The target is a DUF1987 domain-containing protein from an unclassified Pseudomonas. Its site spans helices and neighboring loops, and mixes aromatic and small polar side chains with many acidic ones.

Target sequence: MDNVYIEATATSPEIDFRFDQNLLSMKGESYPENAAAFYSPIVEQLRTYLAGKEGATITANIALAYFNSSSTKMLFSIFDALDQCAEDGNGIEVNWYYDEEDETIFEFGEELKADFTSIVFNDRPITT

Starting nanobody sequence: QVQLQESGGGLVQAGGSLRLSCAASGSTSSIKETGWYRQAPGKEREFVAAISRRGNTHYADSVKGRFTISRDNAKNTVYLQMNSLKPEDTAVYYCAVWVSFRDGLDYWGQGTQVTVSS

Predicted starting complex, target first:
Amino acid sequence: MDNVYIEATATSPEIDFRFDQNLLSMKGESYPENAAAFYSPIVEQLRTYLAGKEGATITANIALAYFNSSSTKMLFSIFDALDQCAEDGNGIEVNWYYDEEDETIFEFGEELKADFTSIVFNDRPITT
Amino acid sequence: QVQLQESGGGLVQAGGSLRLSCAASGSTSSIKETGWYRQAPGKEREFVAAISRRGNTHYADSVKGRFTISRDNAKNTVYLQMNSLKPEDTAVYYCAVWVSFRDGLDYWGQGTQVTVSS
């Protein structure tokens, strides 16, 4: 499985999935005009990478400074894939970075925790 | 159960200013974020600016430094001050509120036309 790198744009985050190192990263802002077009191929590649893994340890660093409602279904799809992989016998650790002044990002993270209980979800507040 | 009414659109020359208003009524306590979006003919709707319940603001790069979003809680009204307007800002501007994270559920206003002539 080849690594995935997508450069950030003004409306979409950097995607840096180092599958050969079990390190996943998303960074930036997410309000693409067509969220499904941006995220669907990324979710497909992620699911392919996760398929059939057993006993792996995977770290995901999620540092989305902002995202709008158009991105949320796709973010839930990413976390669903990670959670299923954890249920399949892997260690999945997610570092959720958020500006501690931004209640929306934190509250969204709380909903992810409630839905996806097999991953290790770490709150990582940052100060700006 | 949230109703939104936009106002303040119109025709303005390039370099000019307009202030849009979005008045909310109904179940306003459920609102997590209020935003402005715009749609030019033949294009998809794009994000412009947003303000959270605690007053945190976010802007698209294309409008940073020119547009300011603000809120008057006593009137349940969110404003978009648009300065240094360009012909590229011509669009129908929509107010939207985000009420459910899980479903991405939002309510939308009917839109207000902004036309910037060169």

All structures and binding effects described here are computed, and none has been measured. Numbering runs sequentially along each chain rather than by an antibody scheme. Each candidate is made from, and compared with, the template: the best design so far, initially the starting nanobody.

S52N+R54S+F101Y ranks far worse. In the template, CDR2 residues Ser52 and Arg54 hydrogen-bond to target Glu103, the latter through backbone, while CDR3 Phe101 lies against target Thr104, Glu107, Phe108 and Glu111. The candidate cannot be placed reliably on the target, so its contacts offer no explanation.

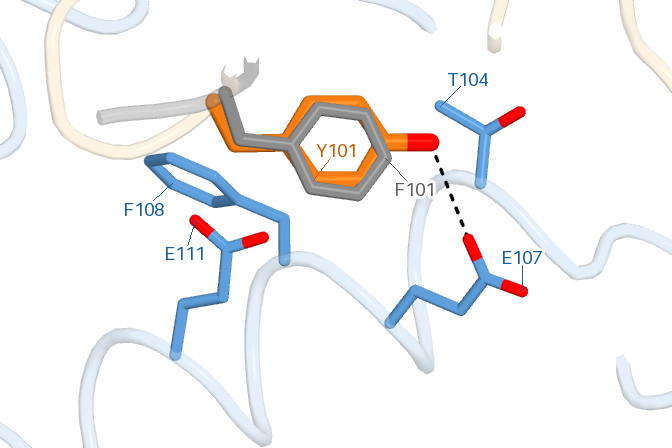
F101Y is shown with the old side chain in gray, the new one in orange and target Thr104, Glu107, Phe108 and Glu111 in blue. These views use one predicted model apiece and draw its polar contacts as dashes; the description keeps to bonds found in a majority of the models.

E33Q+H58Y+R102F is predicted to impair binding severely. Binder Glu33 and His58 originally flank target Tyr66, hydrogen-bonding to it and to target Asp102, respectively. Binder Arg102 rests on target Phe76 and forms a salt bridge with Asp115, which phenylalanine cannot do. No dependable pose emerges, and no single replacement can be blamed.

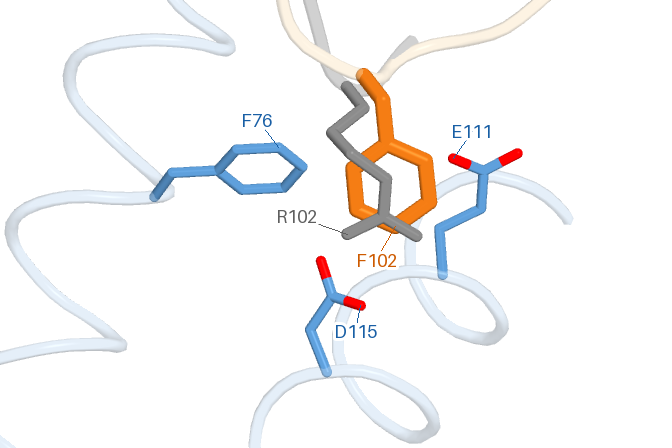
R102F is shown with target Phe76, Glu111 and Asp115.

S52P+R53Y+R102Y is computed to be strongly unfavorable. It removes the binder hydroxyl that bonds to target Glu103 and the arginines that pair with target Glu107 and Asp115. Losing positive charge against an acidic surface is a plausible cost, but the pose is too uncertain to confirm this.

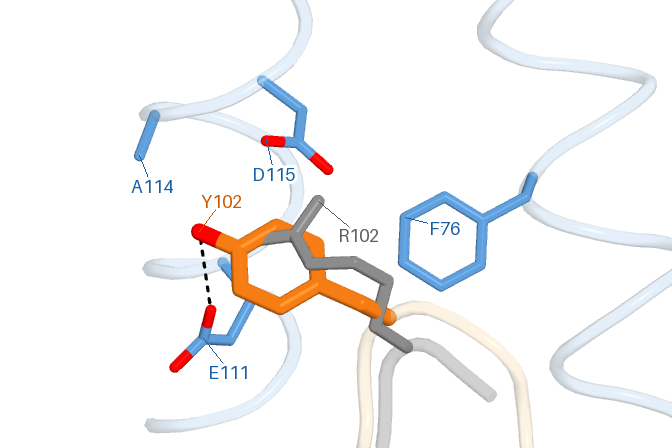
R102Y is shown with target Phe76, Glu111, Ala114 and Asp115.

S52T+H58Y+W98D ranks better and becomes the template. Binder Trp98 spreads over target Phe67, Asn68, Ser69 and Thr72, whereas the compact Asp98 hydrogen-bonds to Ser69, which may suit this polar spot. The pose shifts: binder Thr52 meets target Tyr66, binder Tyr58 meets Tyr31 and Tyr66, and CDR2 gives up hydrogen bonds to Glu103. Binder Lys32 gains a salt bridge to target Glu107, and binder Glu33 bonds to Ser69. The gain belongs to the replacements jointly.

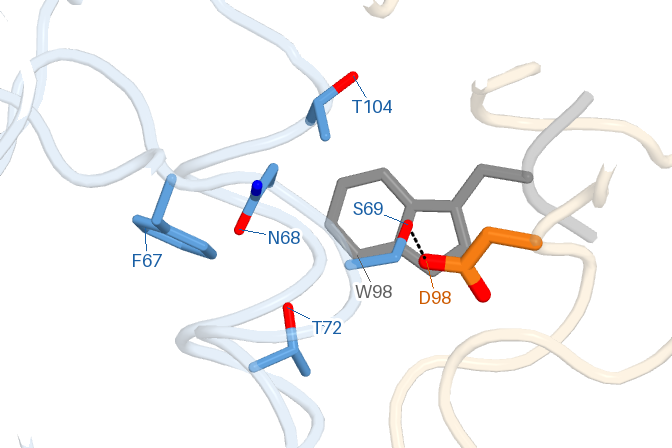
W98D is shown with target Phe67, Asn68, Ser69, Thr72 and Thr104.

R54Y+Y59V+F101W is predicted to boost binding and is carried forward. Binder position 54 trades polar bonds with target Glu101 and Asp102 for packing along Glu103, Thr104 and Glu107. Binder Trp101 keeps most of the phenylalanine's neighbors and adds a backbone hydrogen bond to target Thr72, while position 59 goes from marginal contact to none that persists. As the pose moves again, the newly gained Lys32 and Glu33 bonds disappear, and binder Tyr37, Phe47 and Thr52 engage target Asn68, Tyr66 and Thr104, respectively. Broader aromatic coverage of the helix may help, although no replacement is isolated.

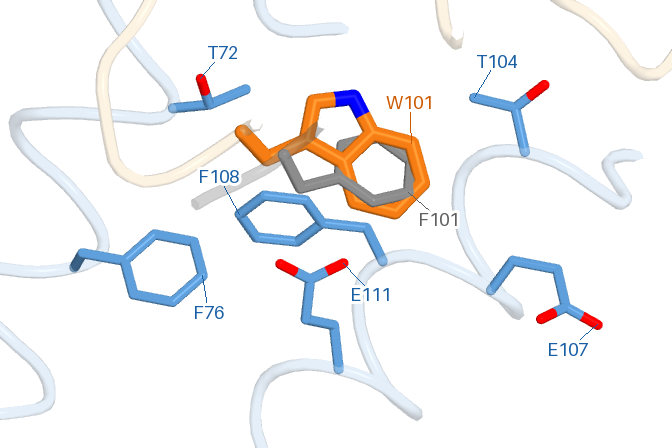
F101W is shown with target Thr72, Phe76, Thr104, Glu107, Phe108 and Glu111.

L105T is predicted to be harmless, ranking about the same, and is not adopted. CDR3 Leu105 leans on target Ser69, whereas threonine hydrogen-bonds to it, and binder Tyr58 picks up contact with target Asp102 and Thr104. Either kind of contact with the serine appears acceptable.

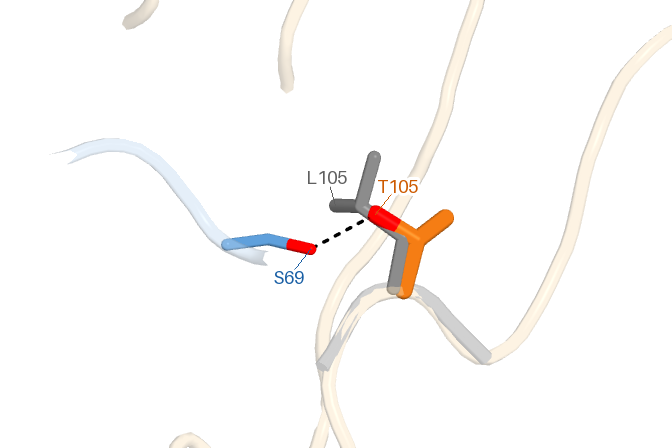
L105T is shown with target Ser69.

R53S is predicted to improve binding and enters the template. Neither arginine nor serine at this CDR2 position holds a lasting contact with the target in the current pose. Binder Tyr58 gains packing against target Asp102, but the contacts do not clearly explain the benefit.

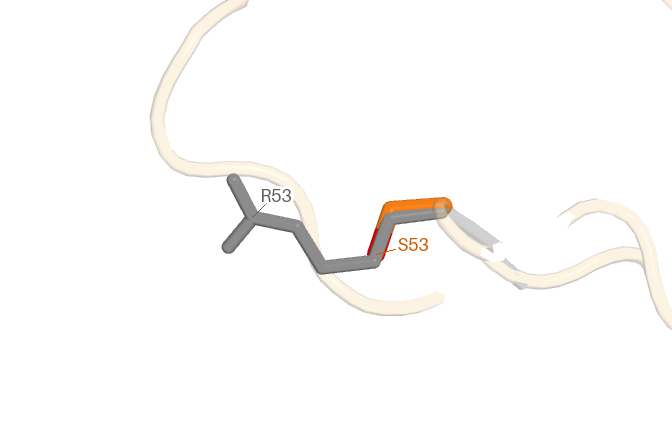
R53S is shown with no target residue near enough to be drawn.

R102N ranks far worse. Binder Asn102 still touches target Phe76, but the short, neutral amide cannot reproduce the salt bridge to Asp115. The adjacent binder Trp101 also slips from target Thr72 and Glu107 toward Thr104. Arginine therefore seems to supply a charge pair and may also help seat its neighbor.

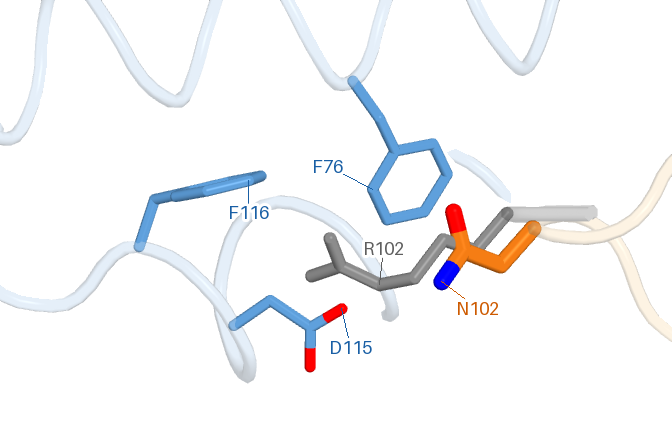
R102N is shown with target Phe76, Asp115 and Phe116.

A50M+D103G+G104L is predicted to diminish binding sharply. In the template, binder Ala50, Asp103 and Gly104 only graze target Tyr66, Lys73 and Ser69, respectively. Added bulk or altered CDR3 flexibility could be responsible, but with no trustworthy pose this remains conjecture.

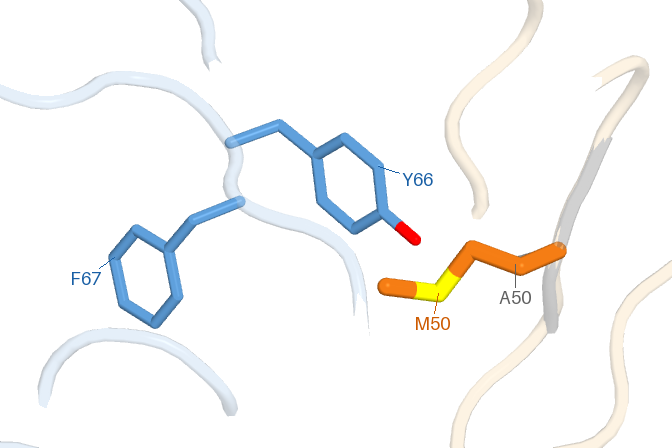
A50M is shown with target Tyr66 and Phe67, with the candidate overlaid on the template's pose.

Y54L+R102P+G104E is computed to be unfavorable. Binder Leu54 retains target Glu103 and Glu107 but misses Thr104. Binder Pro102 keeps contact with target Phe76 without the Asp115 salt bridge, and binder Glu104 finds no stable partner. The backbone hydrogen bond between binder Trp101 and target Thr72 also disappears, so several losses may contribute.

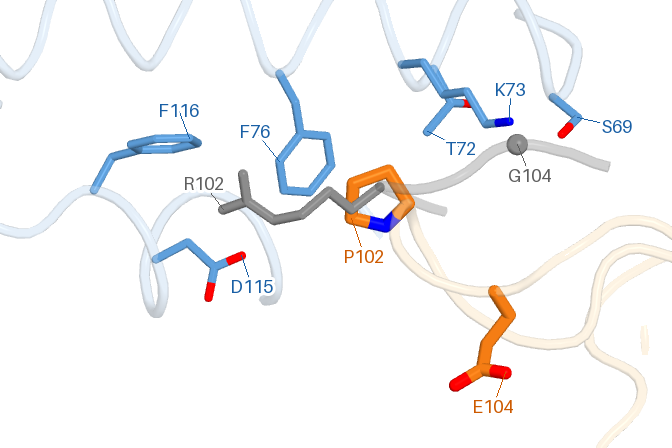
R102P and G104E are shown with target Ser69, Thr72, Lys73, Phe76, Asp115 and Phe116.

Y58F ranks worse. Without its hydroxyl, the binder ring stays against target Tyr66 and reaches Tyr31, but no longer bonds to or touches Asp102. Other contacts rearrange, including loss of the bond from binder Tyr37 to target Asn68. The hydroxyl probably helps hold the binder in register by donating a hydrogen bond to the carboxylate.

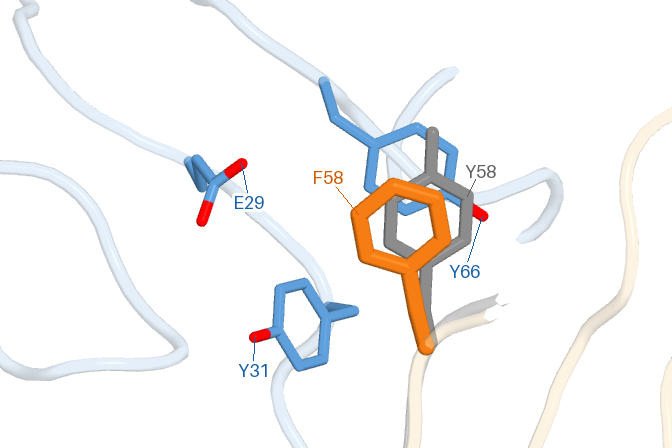
Y58F is shown with target Glu29, Tyr31 and Tyr66, with the template overlaid on the candidate's pose.

Y54R+Y58H+W101F, which restores the starting residues at these positions, is predicted to be very harmful. Binder Arg54 leaves the helix for a salt bridge with target Asp102, while binder His58 lacks the tyrosine's bond to that residue. Binder Phe101 loses target Thr72 and Glu107. The new charge pair apparently does not offset the combined losses.

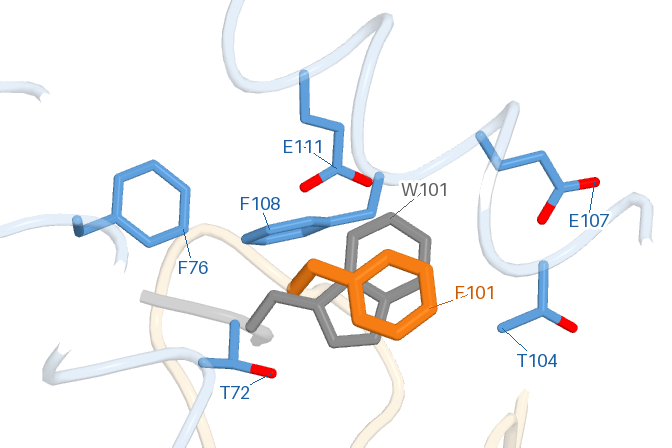
W101F is shown with target Thr72, Phe76, Thr104, Glu107, Phe108 and Glu111.

With E33L+Y58F+D98Y, the candidate ranks far worse. These replacements remove the binder groups that hydrogen-bond to target Tyr66, Asp102 and Ser69, respectively, and return a bulky ring to position 98. The lost polar contacts are a possible cause, though no convincing bound arrangement is found.

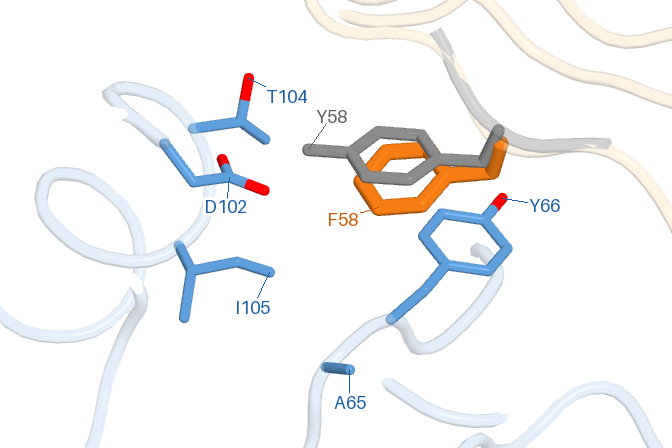
Y58F is shown with target Ala65, Tyr66, Asp102, Thr104 and Ile105, with the candidate overlaid on the template's pose.

E33M+T52S+Y54H is computed to be highly unfavorable. Methionine cannot reproduce the bond from binder Glu33 to target Tyr66. Serine lacks the methyl group of binder Thr52, a residue that sits against target Thr104, and histidine offers the helix a smaller ring than Tyr54. The candidate's placement is unresolved, so the cause remains open.

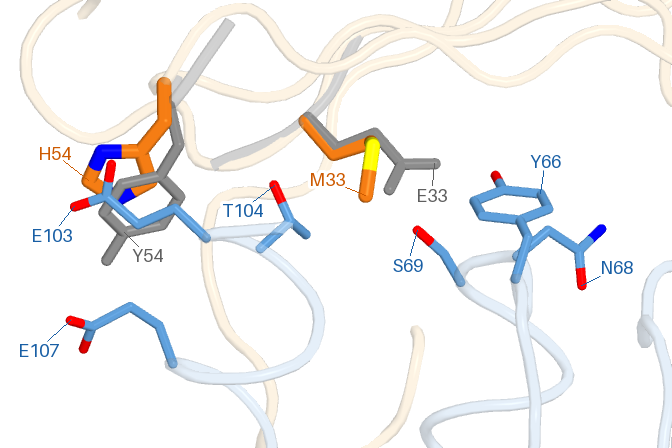
Y54H and E33M are shown with target Tyr66, Asn68, Ser69, Glu103, Thr104 and Glu107, with the candidate overlaid on the template's pose.

Y54N+N56T+D98N is predicted to impair binding. In the template, binder Tyr54 covers the start of a target helix, and binder Asn56 hydrogen-bonds to the backbone of target Glu103 and Thr104 and to the Thr104 side chain. Neither position keeps a persistent contact in the shifted pose. Binder Asn98 preserves the bond to target Ser69, which suggests, without proving, that the cost lies in CDR2.

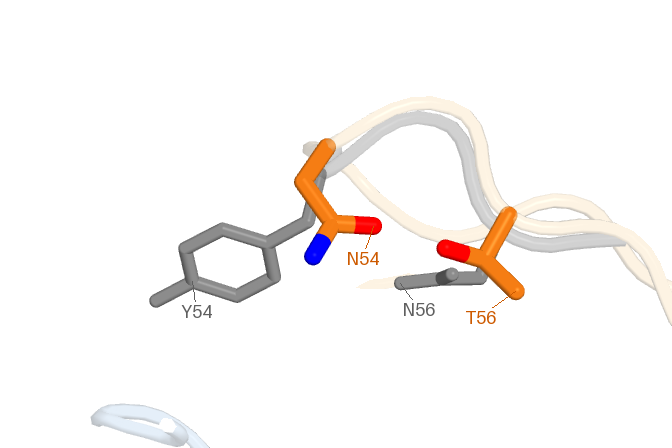
N56T and Y54N are shown with the template overlaid on the candidate's pose and no target residue near enough to be drawn.

G104F is predicted to diminish binding greatly. Binder Gly104 only brushes target Ser69, whereas phenylalanine lies against Lys73. Binder Arg102 even gains a salt bridge to target Glu111, while binder Glu46 loses contact with target Glu33. These changes do not account for so large a drop; the loop may need glycine's small size or backbone freedom.

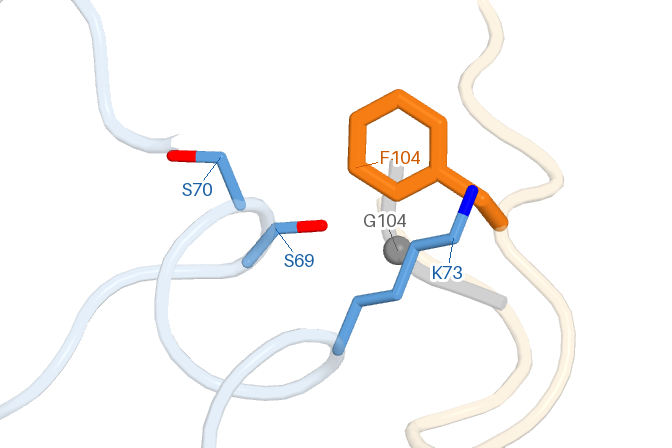
G104F is shown with target Ser69, Ser70 and Lys73.

The best design overall carries S52T+R53S+R54Y+H58Y+Y59V+W98D+F101W. It ranks far better than the starting nanobody, and its interface is predicted with confidence.

Final nanobody sequence: QVQLQESGGGLVQAGGSLRLSCAASGSTSSIKETGWYRQAPGKEREFVAAITSYGNTYVADSVKGRFTISRDNAKNTVYLQMNSLKPEDTAVYYCAVDVSWRDGLDYWGQGTQVTVSS

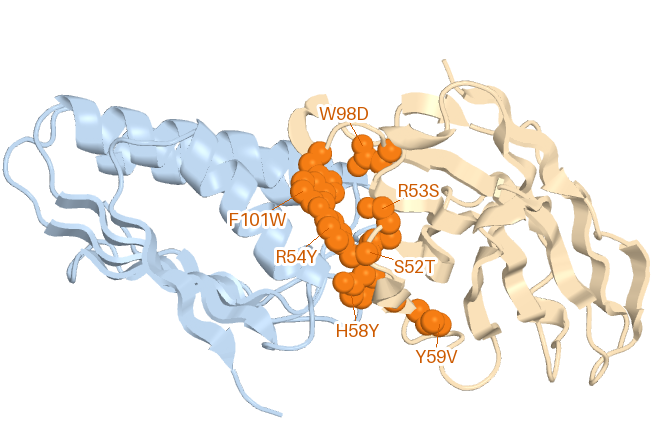
The whole final complex is shown with the target in pale blue, the binder in pale orange and the side chains that differ from the start as orange spheres.

Against this target, the predictions favor a binder that covers the acidic helix with aromatic side chains and places polar partners at either end. In CDR3, Trp101 lies against target Thr72, Glu107, Phe108 and Glu111, and the long, positive Arg102 reaches Phe76 and Asp115. In CDR2, Tyr54 covers target Glu103, Thr104 and Glu107, the small polar Thr52 and Asn56 bond to Thr104, and Tyr58 offers a ring to Tyr66 and a hydroxyl to Asp102. Single replacements support binder Arg102, Tyr58 and Gly104, as well as serine over arginine at position 53, while the other preferences rest on combined changes.

The modelled interface also draws on hydrogen bonds from binder Glu33, Tyr37 and the compact Asp98 to target Tyr66, Asn68 and Ser69, respectively, and on framework Phe47 against target Tyr31 and Tyr66. Binder position 105 accepts leucine or threonine. The predictions disfavor removing the charge at binder position 102, dropping the hydroxyl at 58, adding bulk at 104, and stripping several hydrogen-bonding groups at once.